Side-chain recognition between a minibinder and a copper(I)-binding protein

The target was a copper(I)-binding protein from Rhodobacterales, or possibly one domain of it.

Target sequence: MKRRFAQGALILQLALWPLAALSQQATGDGDIIVEKLWARATTPGNKAAAVYLTIRNTGQNQIDLIGVRTDRASIETLHKTTTDAQGSVRMSALANLWIAPGESVTLEPGGLHVMLLDLDTPLIEGETLPLRLKFYDGDDLTVIVPILPSDTTGPQP

The site lay on a group of β-strands and adjoining loops. It offered nonpolar side chains such as Ile75, Met91, Met115 and Leu117, alongside the polar Tyr52 and His79 and the charged Arg40 and Asp118.

The binder was a 70-residue miniprotein that began with this sequence: EPPLYRIDDDTLSLLEPYVPGMTEEEAAAEFAESSEAYKAISDEYELDKVFLFDENGNSPIFFFVLVKKQ

Modelled complex:
């Protein structure tokens, strides 16, 4: 008797769950999916910010990210943070980022990131930041970056 | 050689570790006096701007923008 009534409630709960998942920010164009995008709101007086995201290559060919552009900053670069054997941390600029077929590359604190410099206005929590990702021998891809609280450690919970 | 990043035909960037308590203005002055990487190209480039980048307190850096002299 009890098992027949539990099935109806479960189906209703599953129908509501996909709507919440559709609010997740992911953008694709052909073989490229960009997801888990975020940036911290800037602190007062700070004109530099990092942007984090994940790029997935679902295709059969290598993808080469060669640049990032936004109207919000004068300088846009790719960087890598590394820690040496002595525990010293350093940052290095990258000319490009290669993404092998079937692979993903994650930009995250302590690793790879987009750096924006000379911001024209602060990044404000709750707003969004359009970025144009530039690929070698490919179309540009526009993505929308949510701006999260300045103390955030990762993308949306 | 420190890694230089070309932004465009006239613009380079260079990175140095943050010095605790140093402002962007103080970093610009120290860089202009002391950086061997800057001295190596100072015939062609001059320091334009400095930005402090702080990845949540873990890896702060000064980001130096160098522009080609006219």
């Amino acid at each position: 008797m009890k098992r027949r009534f539990a099935q109806g409630a479960l189906i209703l709960q599953l129908a509501l769950w996909p709507l919440a998942a559709l609010s997740q920010q992911a953008t694709g164009d052909g073989d490229i999916i960009v997801e888990k995008l975020w940036a911290r709101a800037t602190t007062p007086g700070n004109k530099a910010a990092a942007v984090y995201l994940t790029i997935r290559n679902t295709g059969q060919n290598q993808i080469d990210l060669i640049g990032v552009r936004t109207d919000r900053a004068s300088i846009e670069t790719l960087h890598k943070t590394t820690t040496d054997a002595q525990g010293s941390v350093r940052m290095s600029a990258l000319a490009n980022l290669w993404i092998a077929p079937g692979e993903s590359v994650t930009l995250e604190p302590g690793g790879l990131h987009v750096m924006l410099l000379d911001l024209d206005t602060p990044l404000i929590e709750g707003e969004t930041l359009p970025l144009r990702l530039k690929f070698y021998d490919g179309d540009d891809l526009t993505v929308i970056v949510p701006i999260l609280p300045s103390d955030t450690t990762g993308p949306q919970p | 050689e420190p890694p230089l990043y070309r932004i465009d035909d006239d613009t380079l960037s260079l990175l140095e570790p943050y010095v605790p308590g140093m402002t962007e203005e103080e970093a610009a002055a120290e860089f202009a006096e002391s950086s061997e990487a800057y001295k190596a190209i100072s015939d062609e480039y001059e320091l334009d701007k400095v930005f402090l980048f702080d990845e949540n307190g873990n890896s702060p850096i000064f980001f130096f923008v160098l522009v080609k002299k006219q």

All structures and binding outcomes described here were predicted by a model, not measured. Each step mutated the binder and was compared with the reference, the best design up to that point.

The first step changed valine 65 to tyrosine in the binder's fourth strand, where the valine lay against the target's Ile75. The variant scored below the reference. No reliable binding arrangement was predicted, so the cause was uncertain, though a large polar ring may have fitted poorly in place of a compact branched group.

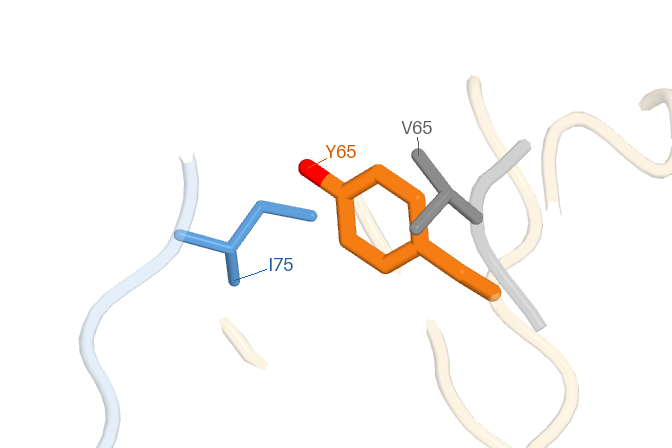
Valine 65 to tyrosine near Ile75, with the old side chain gray, the new one orange and the target blue. Dashes in these pictures mark polar contacts in a single prediction; some don't hold up in repeat predictions, and the text doesn't count them.

Two mutations came together next, tyrosine 5 to glutamate in the first strand and leucine 15 to isoleucine in the second. The old residues touched the target's Ala93 and Met91, respectively. The pair came out far ahead in the prediction and became the reference. Glu5 met the target's Ser92 and hydrogen-bonded to the backbone of Ala93, while Ile15 stayed on Met91. Either mutation, or both, could have supplied the gain.

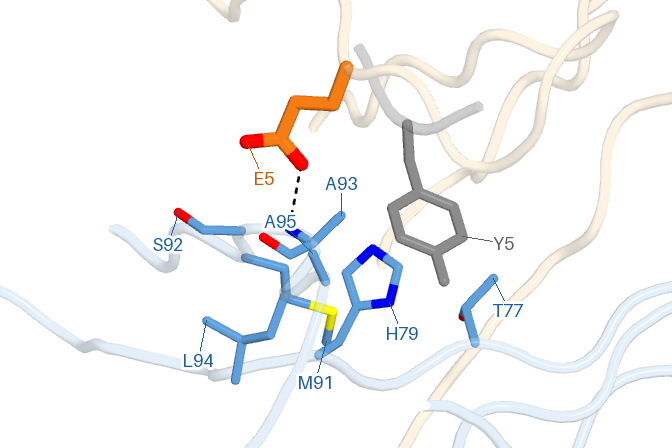
Tyrosine 5 to glutamate, with target residues including Met91, Ser92 and Ala93.

In the third strand, phenylalanine 51 to tyrosine added a hydroxyl to a ring resting on the target's Lys47, Leu117 and Asp118. The predicted effect was negative. Tyr51 kept Leu117 and Asp118 but lost Lys47, and the binder's Lys49 no longer packed against Asp118. The hydroxyl may have been awkward to accommodate without a hydrogen-bonding partner.

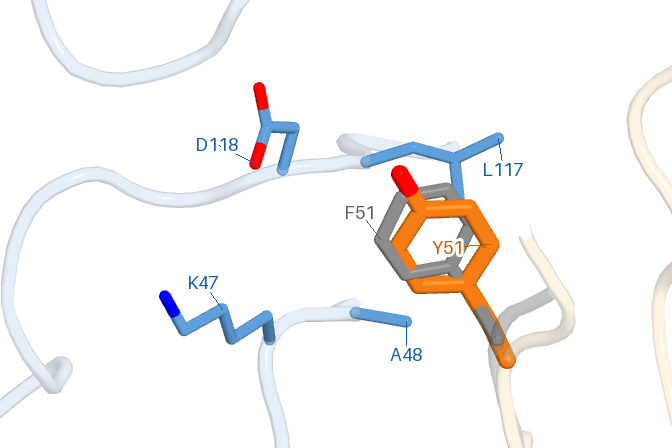
Phenylalanine 51 to tyrosine, with the target's Lys47, Ala48, Leu117 and Asp118.

Further along that strand, phenylalanine 53 to leucine altered a residue that covered the target's Ala49, Ala50, Met91, His113 and Met115. The calculation strongly disfavored it. The model could not place this variant with confidence. Alanines leave room for a broad ring and methionines mold around one, so leucine probably left this patch underfilled.

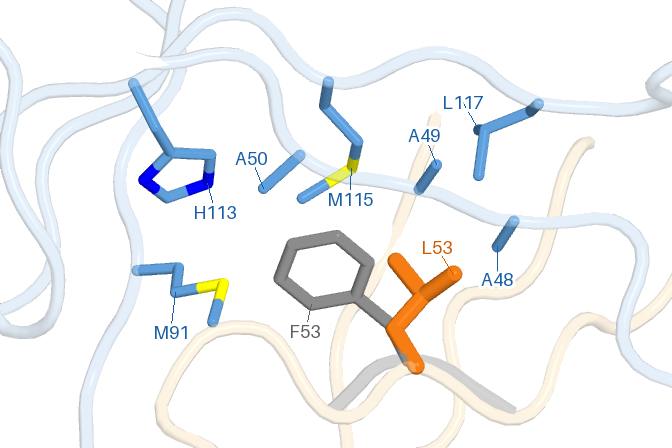
Phenylalanine 53 to leucine, laid onto the earlier design's pose, with target residues including Ala49, Ala50, Met91 and Met115.

Phenylalanine 63 to tryptophan enlarged a fourth-strand residue in contact with the target's His79, Met115 and Leu117. This design ranked worse. Trp63 kept those partners and also reached Met91, but the binder's Phe53 lost touch with the target's His113. The extra bulk may have crowded the surrounding packing.

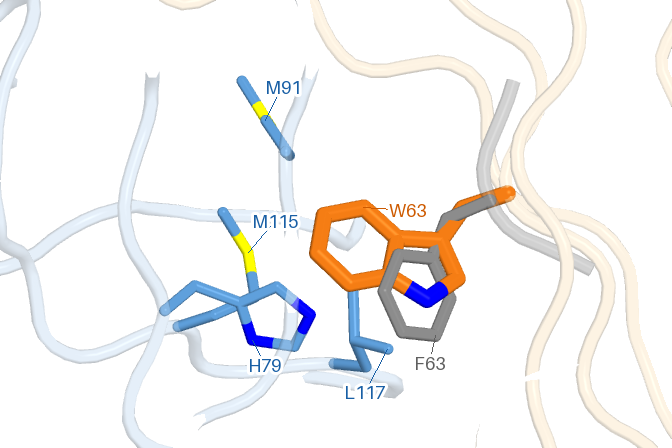
Phenylalanine 63 to tryptophan, with the target's His79, Met91, Met115 and Leu117.

Serine 59 to proline followed, in the loop between the third and fourth strands, where the serine touched the target's Val89. It scored above the reference and was carried forward. Pro59 lay against the target's Thr81, Val89 and Met91, and the binder's Glu55 gained a salt bridge to the target's Arg40. The compact ring plausibly filled a nonpolar recess while stiffening the loop.

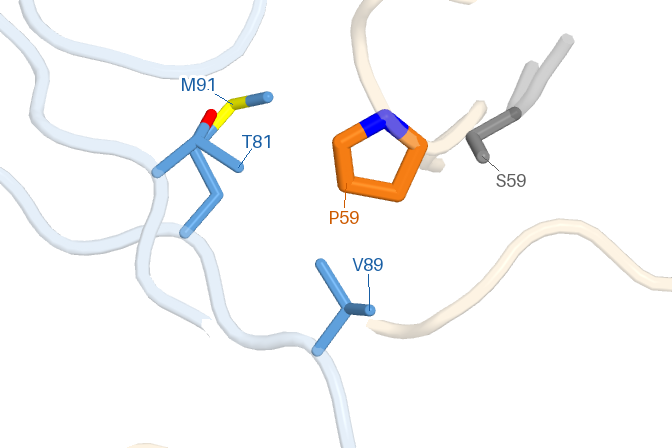
Serine 59 to proline, with the target's Thr81, Val89 and Met91.

In the same loop, glycine 57 to phenylalanine replaced a residue whose backbone hydrogen-bonded to that of the target's Gly110. The predicted effect was strongly negative. Phe57 leaned on the target's Arg40, but the backbone bond disappeared, as did a hydrogen bond from the binder's Asn58 to the target's Thr81. The turn may have needed a conformation that only glycine adopts easily.

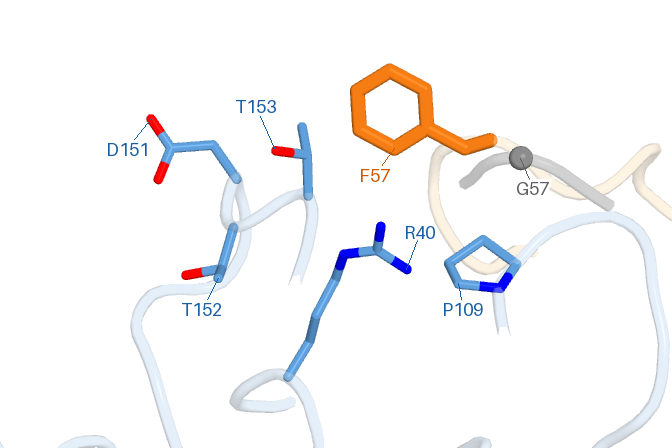
Glycine 57 to phenylalanine, with target residues including Arg40 and Pro109.

Glutamate 55 to arginine reversed a charge in the loop. The glutamate had packed among the target's Arg40, Ala50 and Tyr52, forming a salt bridge with the arginine and a hydrogen bond with the tyrosine. The variant came out far behind in the prediction. Its position on the target was left uncertain, but exchanging attraction to Arg40 for repulsion was a likely cause.

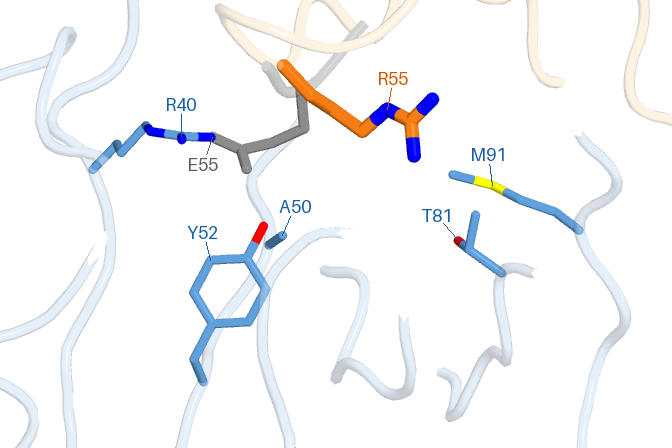
Glutamate 55 to arginine, with target residues including Arg40, Ala50 and Tyr52.

Leucine 52 to glutamate introduced a charge in the third strand, at a residue that only grazed the target's Asn46 and Ala48. It ranked far worse. Glu52 remained just as peripheral, yet the binder's Glu55 lost its salt bridge to Arg40. Direct contacts did not explain the result; the leucine may have supported the binder's own fold.

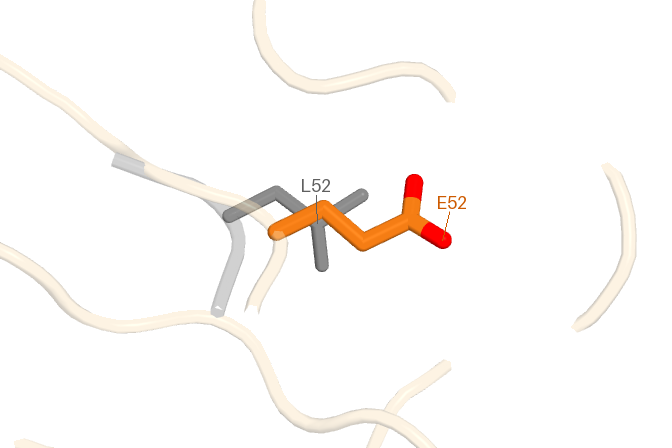
Leucine 52 to glutamate, with no target residue close enough to be drawn.

Leucine 52 to isoleucine then kept the same marginal residue nonpolar but moved its branch point. The calculation disfavored this mutation, though less severely. Ile52 also scarcely reached the target, and the bridge between Glu55 and the target's Arg40 again vanished. Both variants suggested that leucine's shape, as well as its hydrophobicity, helped position the following loop.

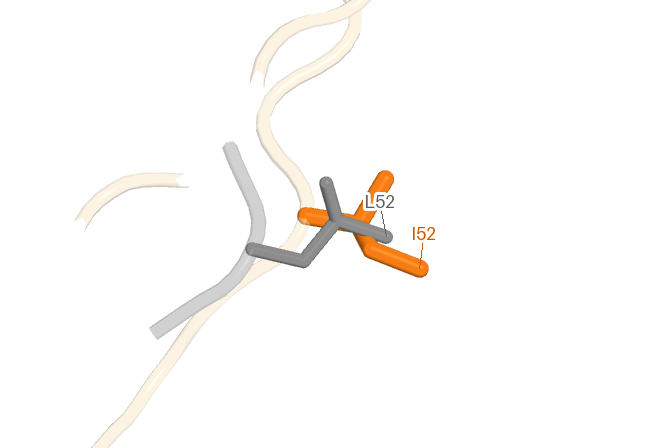
Leucine 52 to isoleucine, with no target residue near enough to be shown.

Glutamate 5 to leucine removed the charge from a residue that, in the current reference, rested on the target's Ala93. The two designs scored about level, and the glutamate stayed. Leu5 touched Ala93 in the same way. An acidic group thus seemed dispensable here, which cautioned against crediting the earlier paired gain to its hydrogen bond.

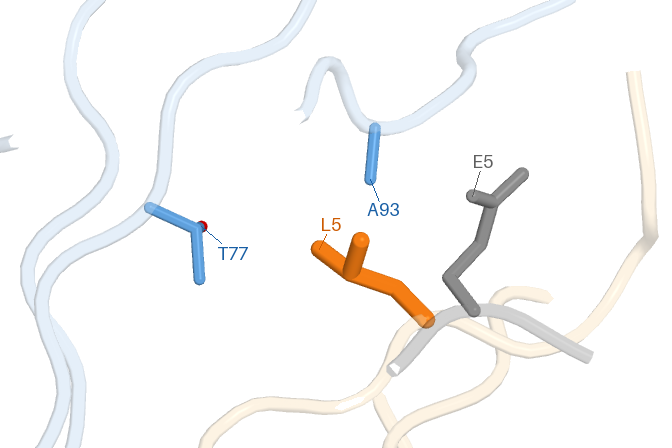
Glutamate 5 to leucine, with the target's Thr77 and Ala93.

The next step combined glutamate 5 to serine with proline 59 to phenylalanine. The glutamate lay on the target's Ala93, and the proline on Thr81, Val89 and Met91. Together they scored far below the reference. Ser5 hardly reached Ala93, Phe59 lost Met91, and the binder's Glu55 no longer packed against the target's Ala50 and Tyr52. A disturbed loop was plausible, but the two mutations' effects could not be separated.

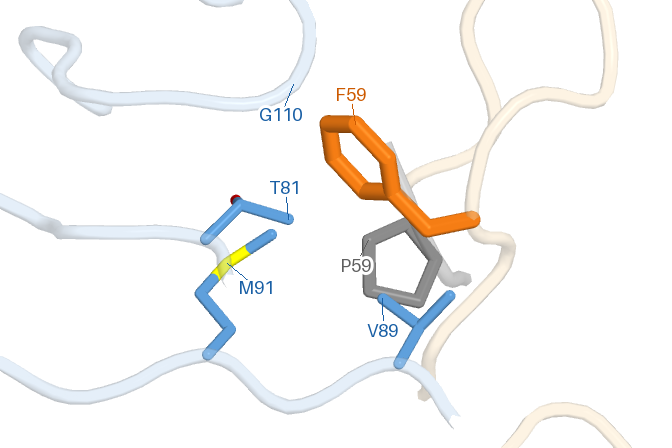
Proline 59 to phenylalanine, with the target's Thr81, Val89, Met91 and Gly110.

Lysine 49 to proline changed a third-strand residue that formed a salt bridge with the target's Asp118. The prediction put this variant far behind. Pro49 made no lasting contact, the binder shifted on the target, and the Glu55 bridge to Arg40 was lost too. Proline lacks both a charge and a backbone amide hydrogen, so it may have distorted the strand besides removing the ion pair.

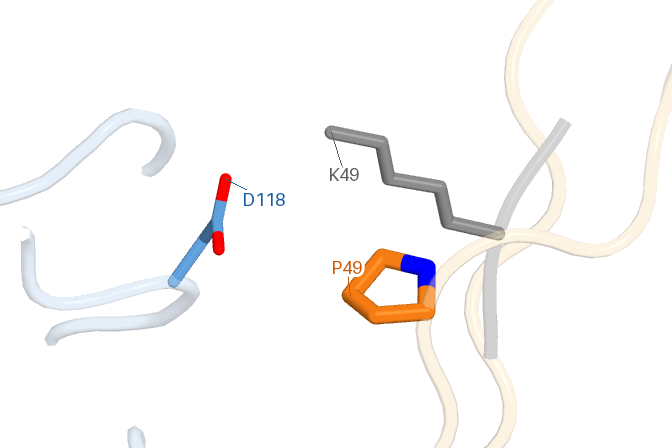
Lysine 49 to proline, with the target's Asp118.

Serine 13 to glutamine lengthened a second-strand residue that had no consistent contact with the target. The calculation favored it, and it became the reference. Gln13 hydrogen-bonded to the target's His79, while the binder's Ile15 gave up its contact with that residue. The longer side chain apparently reached a polar partner that serine could not.

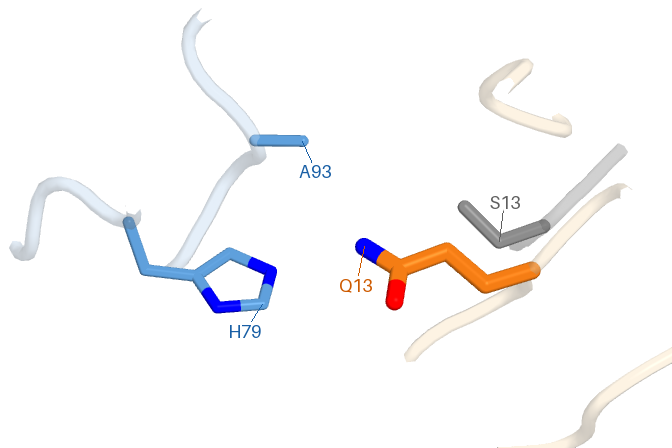
Serine 13 to glutamine, with the target's His79 and Ala93.

Isoleucine 15 to leucine was then paired with proline 59 to tyrosine. Both old residues touched the target's Met91, and the proline also met Thr81 and Val89. The combination ranked worse. Leu15 held on to Met91, but Tyr59 kept only Val89, and the binder's Asn56 and Gly57 lost their backbone hydrogen bonds to the target's Arg40 and Gly110. This again suggested that an aromatic ring at 59 unsettled the loop, although the leucine could have contributed.

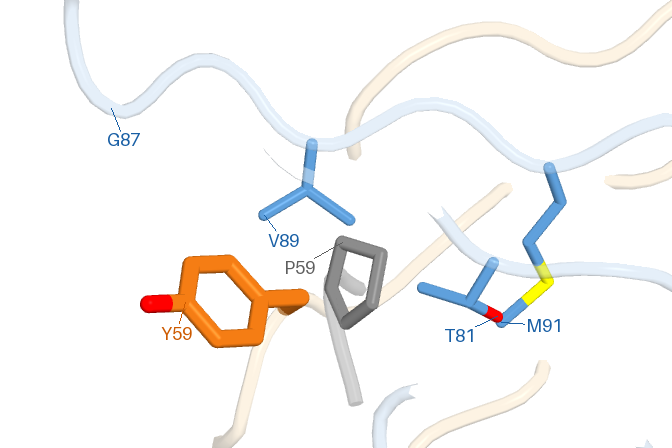
Proline 59 to tyrosine, with the target's Thr81, Gly87, Val89 and Met91.

Asparagine 56 to aspartate placed a negative charge on the loop residue whose backbone hydrogen-bonded to the target's Arg40. The predicted effect was neutral, and asparagine was retained. Asp56 made the same bond and gained no salt bridge. Because the interaction ran through the main chain, the side chain's charge probably mattered little.

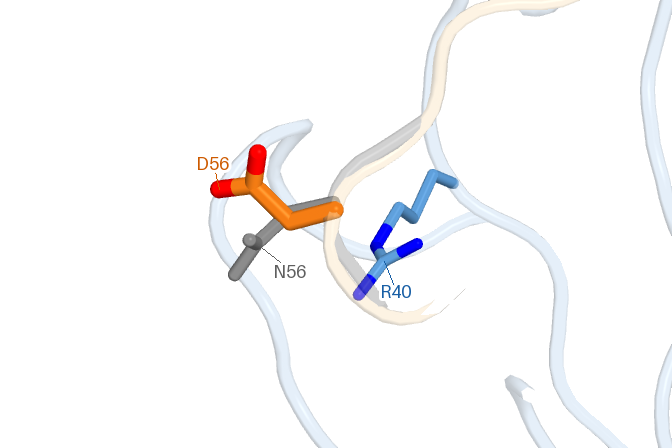
Asparagine 56 to aspartate, with the target's Arg40.

Phenylalanine 63 to leucine reduced the fourth-strand residue that lay against the target's His79, Met115 and Leu117. The variant came out ahead in the prediction and was kept. Leu63 touched only Leu117, so added contact could not account for the gain. With tryptophan worse and leucine better, a smaller side chain may have let the surrounding surfaces settle together.

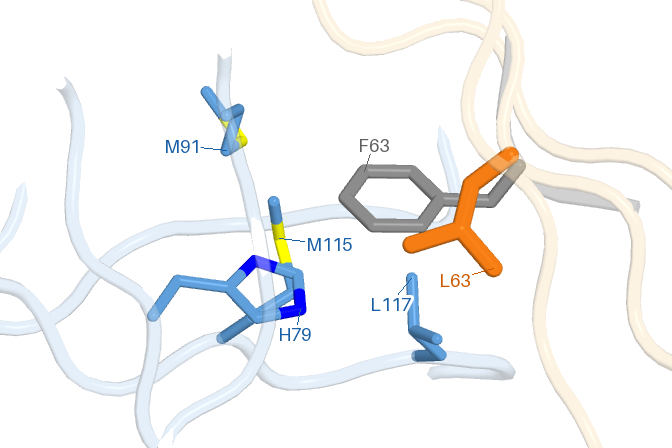
Phenylalanine 63 to leucine, with the target's His79, Met91, Met115 and Leu117.

That design was the best overall, carrying Glu5, Gln13, Ile15, Pro59 and Leu63 in place of the original residues. It ranked far better than the start, and its interface was predicted with confidence.

Final sequence: EPPLERIDDDTLQLIEPYVPGMTEEEAAAEFAESSEAYKAISDEYELDKVFLFDENGNPPIFLFVLVKKQ

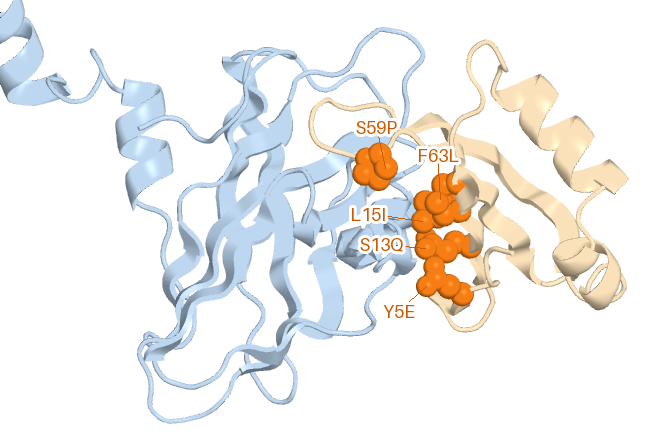
The final complex, with the target pale blue, the binder pale orange and the side chains that differ from the start as orange spheres.

Against this target, the predictions favored a nonpolar center with side chains sized to each position. Phenylalanine suited binder position 53, over the target's alanines and methionines, and position 51, beside Leu117. Smaller aliphatic residues served elsewhere: leucine at 63 against Leu117, valine at 65 against Ile75, and proline at 59 against Thr81, Val89 and Met91. Isoleucine at 15 also covered Met91, though its benefit was never isolated.

Around that center, the calculation preferred complementary polar groups: Glu55 for the target's Arg40 and Tyr52, Lys49 for its Asp118, and Gln13 for its His79. It also favored keeping the binder's Gly57 for the backbone bond to Gly110, and Leu52 for what was probably structural support. Position 5 tolerated glutamate or leucine, and position 56 asparagine or aspartate.

The predictions argued against a positive charge at 55, proline at 49, glutamate or isoleucine at 52, leucine at 53 and a ring hydroxyl at 51. They likewise disfavored added aromatic bulk at 57, 63 and 65, and probably at 59, where it was tried only alongside other mutations.